The target is the cell wall synthesis protein Wag31 from Pseudoclavibacter endophyticus.

Target sequence: MEVLQGDSECEEERQMRSDDIVNQRFSTTRFGAGYDQREVDTFLEKLTAALRRLETGDHLEAGGVNSEEVINVRFTPSRFRVGYDAPEVDEFLDRIVIELRRREGVTDPLEAASARG

Starting binder sequence: SALERKQKDIRELVQAAGSKKEAKRLFKAYRKAALEEYRRENAGLDGDELHHRVRILHSIMKLMYLDAIAEKERQ

A model of the two together, with the target as the first chain:
């Protein structure tokens, strides 16, 4: 079972904050699946800003980054050069997707219950 | 559709599980098999495109799992 790293946290109930993105570190790889570090760093900067806006109460206005955009983000493979370990990046992005989806509200039955007007 | 089938399968395995821990194990096994099948069915795609689509499917199935867990916990 080689992919036991973040899998035990599939049921994560821990809230994701912008500081978690700032502090996140990824292993690097040359011979495995890797992503271009600059592209990943640039995208994470956008996510940090988006989460900070949400943390200050602008949760309906994610600054142009939403869960769908994170699900669909595409990074250039690092091929034959050092890059961030793609599985680690992918797992971290999944945590961000979960957090953004919770904050987007429309897909959460708990938030939909009071909006029926 | 293939996604609707996966959603149904994931909902069912969560409902059938005797514990949250068991549900997680069953989901991970299901997801692994589903991703392997997807790769085989789409082996003709460019490698970068295949990787991207596998990543998307992986994320969508995780969301389906979390929705199913939330649904069961409301019962």

All structures and effects on binding here are a model's predictions, presumably reasonable but never measured.

The starting binder is the first template. What happens on swapping D to E at position 9 and G to K at position 18, where neither residue keeps steady contact with the target?

The pair is predicted to be tolerated, and the template stays. The new side chains also make no lasting contact, which may explain the lack of change, although binder D67 loses its salt bridge to target R101.

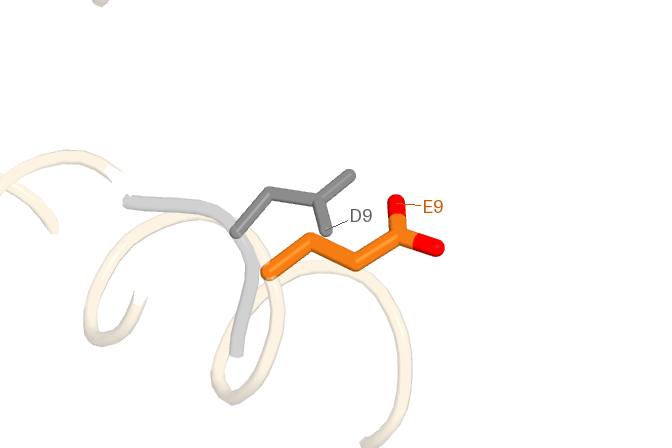
D to E at position 9, with no target residue near enough to draw; close-ups show old side chains in gray, new ones in orange and target residues in blue. The close-ups each come from a single predicted structure, whose polar contacts are dashed; the text follows the consensus of the predictions, so the two can differ.

What about K to Q at position 28, E to P at 49, R to L at 55 and K to A at 62? Binder K28 has no steady partner, E49 pairs with target R74, and K62 rests on target D94. Binder R55 forms a salt bridge with target D90 and hydrogen-bonds to the backbone of target I71.

The variant is a poorer predicted binder and is dropped. It cannot be placed reliably on the target. Lost salt bridges and a proline in a helix are plausible causes, but the swaps cannot be separated.

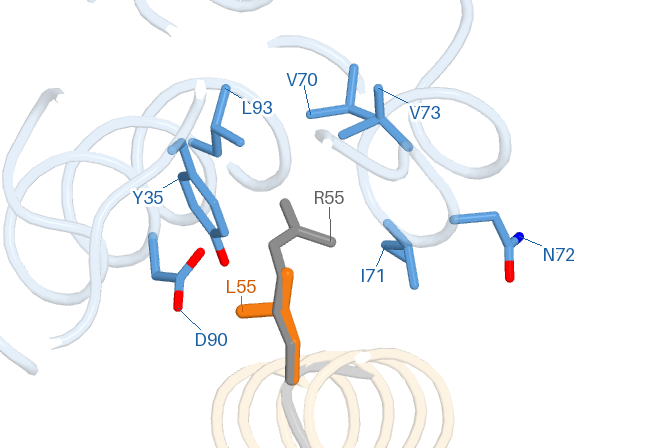
R to L at position 55, laid onto the earlier pose near target I71, V73 and D90.

Binder H51 touches and hydrogen-bonds to target Y35, while H52 lies against target N72 and R74. How does the design fare with H to R at position 51 and H to Y at 52?

Predicted binding is essentially unchanged, so the template stands. Binder R51 now touches target A33. Binder Y52 packs against target R74 and R116 and hydrogen-bonds to R116 and the N72 backbone. The new contacts may simply offset the old.

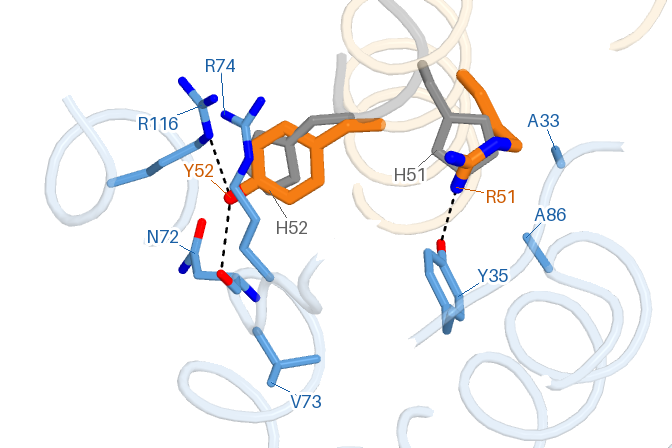
H to R at position 51 and H to Y at 52, near target A33, Y35, N72, R74 and R116.

Binder I56 grazes target I71 and N72, and S59 hydrogen-bonds to target D94. What follows from I to R at position 56 with S to V at 59?

These swaps are predicted to be tolerated, but are not kept. Binder R56 hydrogen-bonds to target N72 and the A113 backbone. Binder V59 has no hydroxyl to offer and instead packs against target I71 and D94, so gains and losses probably balance.

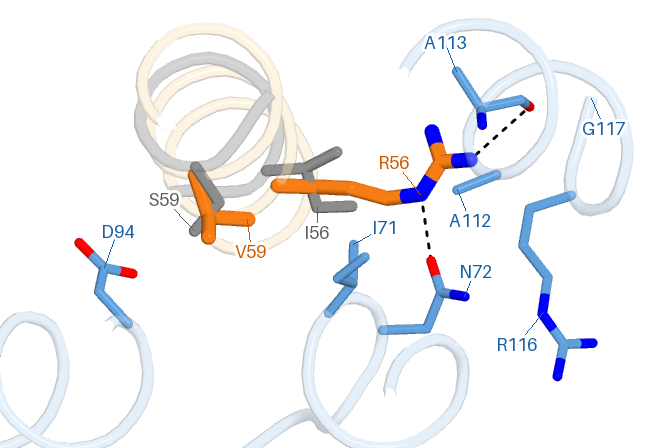
I to R at position 56 and S to V at 59, near target I71, N72, D94 and A113.

Binder L63 sits against target V97 and R101. What does L to G at position 63 do?

This swap is predicted to be severely damaging and is discarded. No dependable pose emerges. Glycine removes the nonpolar side chain and also favors helices poorly, so both packing and the binder's third helix may suffer.

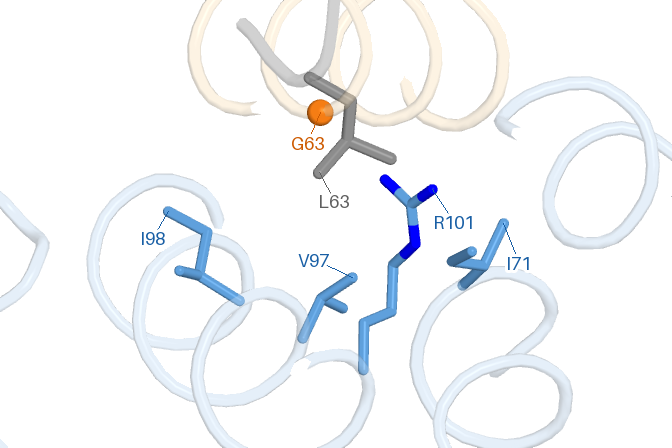
L to G at position 63, with target I71, V97, I98 and R101.

Suppose the swaps are K to I at position 20, E to K at 49, D to E at 67 and R to F at 74. Binder K20 touches target E11, binder E49 and D67 pair with target R74 and R101 respectively, and the binder's own R74 has no steady partner. What results?

The result is a poorer predicted binder with an uncertain pose, and the template remains. A positive lysine at 49 facing target R74 is a reasonable suspect, though this round does not isolate it.

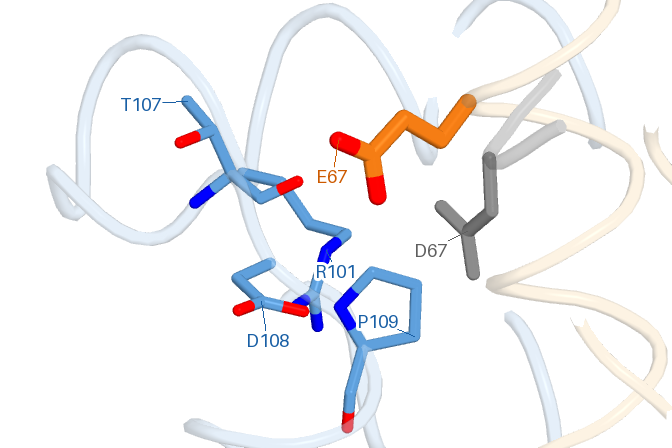
D to E at position 67, near target R101, T107, D108 and P109.

What comes of S to T at position 59, where the binder's serine hydrogen-bonds to target D94?

The swap is predicted to be strongly advantageous, and this design becomes the template. Binder T59 keeps the hydrogen bond and also packs against target D94, while binder K62 gains a salt bridge to the same aspartate. Threonine probably suits the spot because it combines serine's hydroxyl with valine's branched shape.

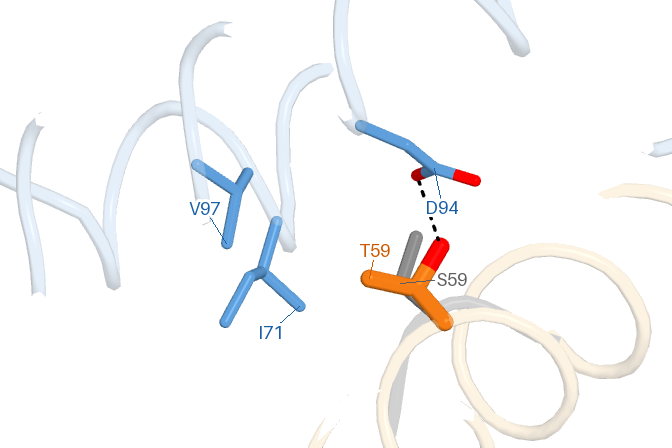
S to T at position 59, with target I71, D94 and V97.

Binder E49 forms a salt bridge with target R74. What is the effect of E to M at position 49?

The variant is a far poorer predicted binder and is set aside. Binder M49 only brushes target R74, and binder K62 loses its bridge to target D94. Added packing by binder H51 on target Y35 and binder I56 on target I71 does not compensate. As a lone swap, this suggests that the negative charge matters.

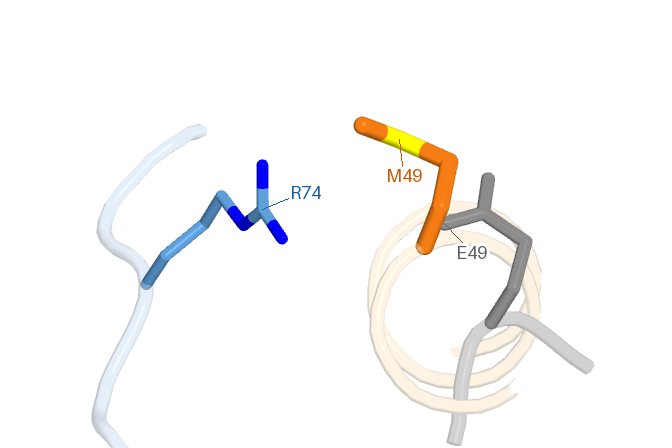
E to M at position 49, beside target R74.

In this template, binder K24 pairs with target E11. Binder R55 pairs with target D90 and hydrogen-bonds to the backbone of target I71 and V73. How do K to S at position 24 and R to Y at 55 turn out?

Together they are predicted to be very damaging, so the template holds. The binder shifts, with its S24 barely reaching target D90 and its Y55 hydrogen-bonding to target E68 and N72. Other contacts form, but binder E49 and H52 let go of target R74, and binder T59 loses its hydrogen bond. Arginine 55 may anchor the pose, although the swap at 24 could contribute.

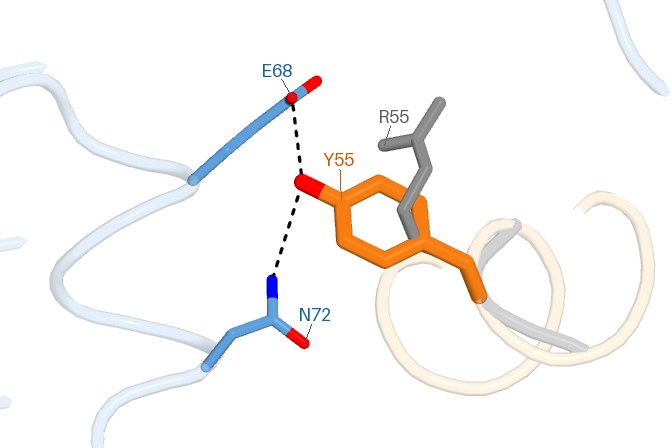
R to Y at position 55, with the old binder laid onto the new pose near target E68 and N72.

Binder E4 has no steady target contact, and D67 pairs with target R101. What happens with E to R at position 4 and D to Q at 67?

This is a better predicted binder, and both swaps enter the template. Binder R4 forms a salt bridge with target D108 and lies against L110. Binder Q67 hydrogen-bonds to the backbone of target T107 and packs against P109, while binder I56 settles onto target I71. The pair probably helps by gripping this acidic target loop with less negative charge nearby.

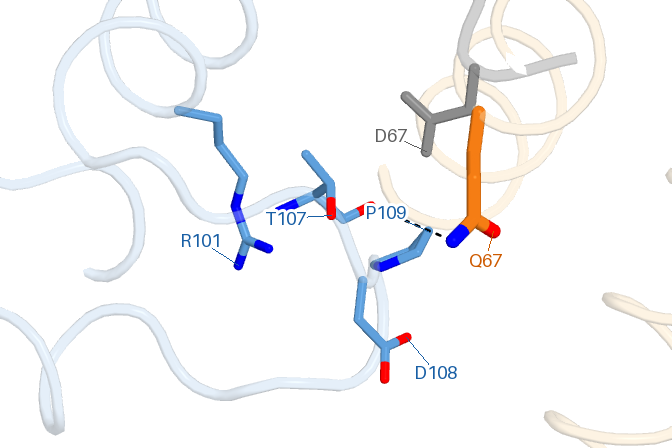
D to Q at position 67, near target R101, T107, D108 and P109.

Binder I56 now rests on target I71, and L63 on target V97, R101 and P109. What should be expected from I to L at position 56 and L to D at 63?

Predicted binding is far poorer, and neither swap is kept. The pose moves, leaving binder L56 with glancing contacts and D63 against target I98. Binder R31 pairs with target E91 and D94, but the bridges to target R74 and R79 break. A charge probably fits badly in the largely nonpolar site at 63, though L56 may share responsibility.

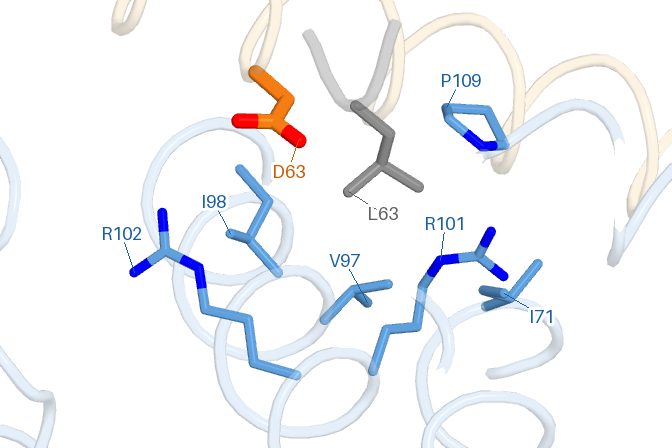
L to D at position 63, near target V97, I98, R101 and P109.

Consider R to H at position 4, E to A at 49, I to E at 56 and K to Y at 62. The old residues contact target D108 and L110, R74, I71 and D94, respectively. How does this combination do?

It is predicted to be damaging and goes no further. In a shifted pose, binder H4 just reaches target S114, and binder A49 has no steady partner. Binder E56 still touches target I71 but lies near the like-charged E68, while binder Y62 spreads over target D94, R95 and I98. Lost charge pairs and added repulsion could both contribute.

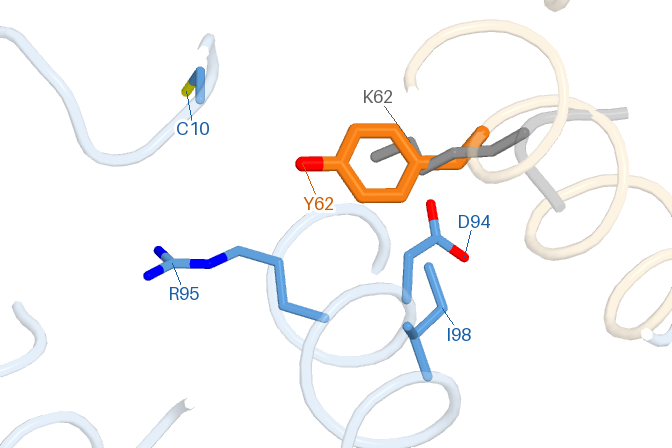
K to Y at position 62, near target D94, R95 and I98.

Binder I56 packs against target I71, and I60 skims target P109 and L110. What does swapping I to L at both positions 56 and 60 bring?

The pair is predicted to be highly damaging, leaving the template in place. Both leucines keep the old contacts, and binder H51 and K62 even add packing against target Y35 and I98, respectively. The contacts do not explain this result.

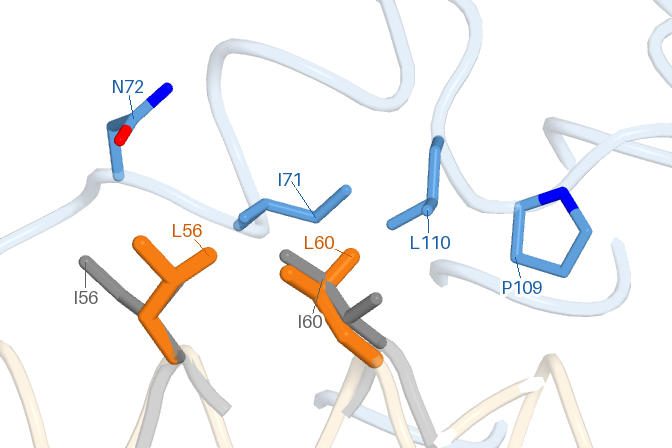
I to L at positions 56 and 60, with target I71, N72, P109 and L110.

What about L to F at position 3, K to F at 21, D to E at 48 and K to H at 62? Binder L3 touches target L110, K21 has no steady partner, and K62 rests on target D94. Binder D48 pairs with target R79, touches P77 and makes a backbone hydrogen bond with target R74.

This variant is a much poorer predicted binder and is dropped. Neither phenylalanine holds a contact, and binder E48 keeps only target P77. Binder H62 hydrogen-bonds to target D94 and touches I98, while binder T59 loses its packing on D94. The longer acid at 48 may fit less well, but no swap is isolated.

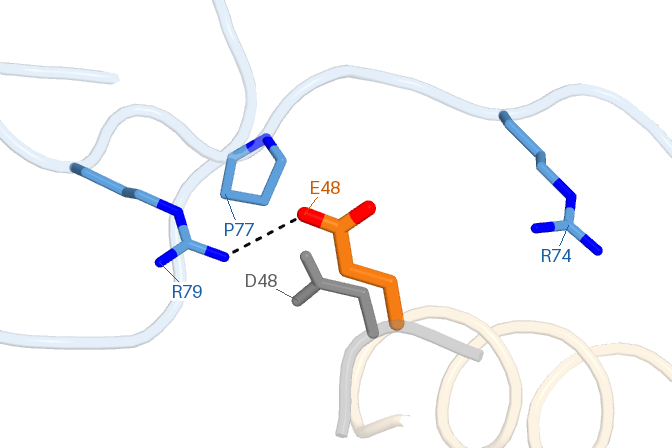
D to E at position 48, with target R74, P77 and R79.

How does I to V at position 56 fare alone, given that the binder's isoleucine lies against target I71?

It is predicted to be tolerated, and the template keeps isoleucine. Binder V56 only grazes target I71 and N72, which suggests that close packing here is not essential.

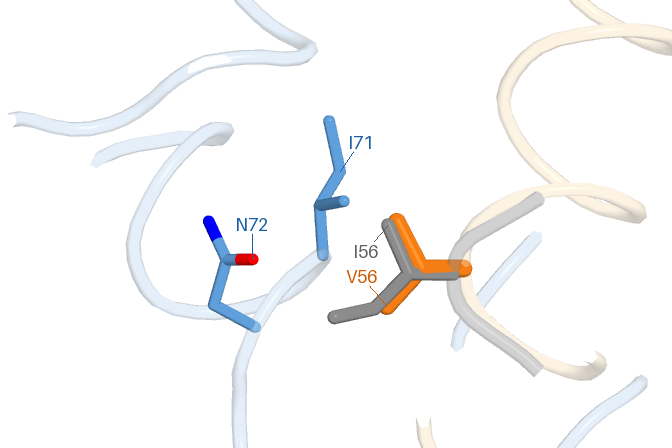
I to V at position 56, beside target I71 and N72.

Binder K6 and K8 have no steady target contacts, H58 brushes target D94, and I60 brushes target P109 and L110. What results from K to I at position 6, K to A at 8, H to N at 58 and I to L at 60?

The set is predicted to be advantageous and is carried into the template. The contacts at these positions stay the same, so they offer no explanation. Since L60 is accommodated here, L56 becomes the likelier cause of the earlier double-leucine result.

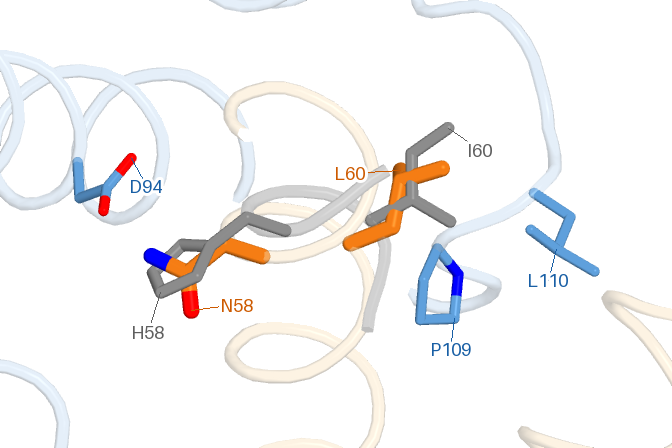
H to N at position 58 and I to L at 60, with target D94, P109 and L110.

Binder L63 packs against target V97, R101 and P109. What is the outcome of L to M at position 63?

Methionine gives a poorer predicted binder, so leucine stays. Binder M63 touches the same residues, but binder D48 loses its bridge to target R79. Being nonpolar seems insufficient here, and leucine's compact, branched shape may seat the helix better.

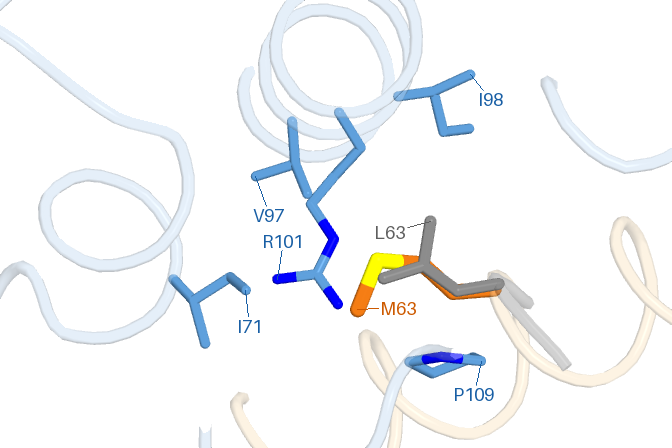
L to M at position 63, with target V97, R101 and P109.

What happens with R to E at position 4, K to Y at 24, I to R at 56 and Q to A at 67? Binder R4 pairs with target D108, K24 skims target D7, C10 and E11, I56 rests on target I71, and Q67 holds target T107 and P109.

The combination is predicted to be damaging and is not adopted. The pose shifts, with binder Y24 reaching target L4 and E9 and binder R56 hydrogen-bonding to target N72. Binder E4 and A67 still pack against target L110 and P109, but their polar links to that loop are gone, which may account for the loss.

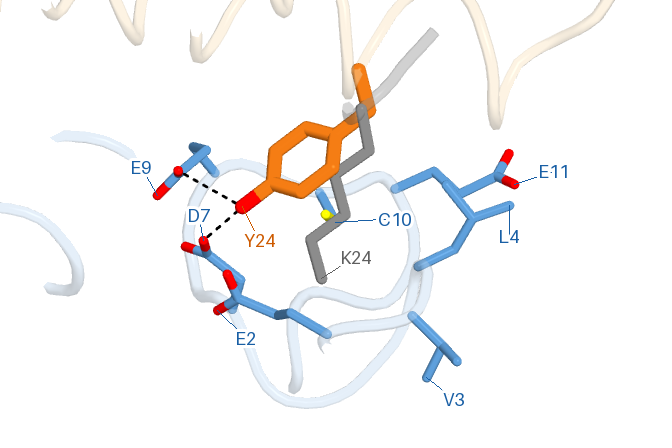
K to Y at position 24, near target L4, D7, E9, C10 and E11.

The best design overall is the remaining template, a far better predicted binder than the start, with a confidently modelled interface. It carries R4, I6, A8, N58, T59, L60 and Q67.

Final binder sequence: SALRRIQADIRELVQAAGSKKEAKRLFKAYRKAALEEYRRENAGLDGDELHHRVRILNTLMKLMYLQAIAEKERQ

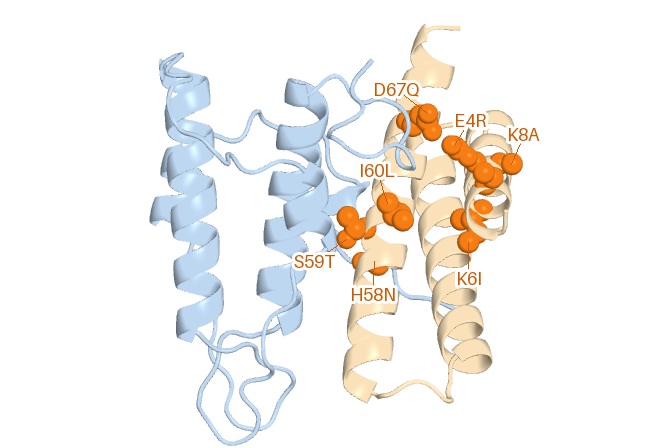
The final complex, with the target in pale blue, the binder in pale orange and side chains changed from the start as orange spheres.

For this target, the predictions favor an interface carried mainly by the binder's third helix. At one end, acidic D48 and E49 meet target R79 and R74, while binder H51 and H52 contact target Y35, N72 and R74. In the middle, binder R55 reaches target D90 and the nearby backbone. Position 59 favors threonine, which both hydrogen-bonds to and packs against target D94, and binder K62 pairs with target E9, E91 and D94.

Farther along, position 63 favors leucine against target V97, R101 and P109, with binder L66 on target I98. The target loop from T107 to L110 suits a positive residue at binder position 4 together with a neutral hydrogen-bonding one at 67.

The clearest things the predictions disfavor are giving up the acid at 49 and replacing leucine at 63. On weaker evidence from combined swaps, they also argue against replacing R55, lengthening D48 or placing leucine at 56.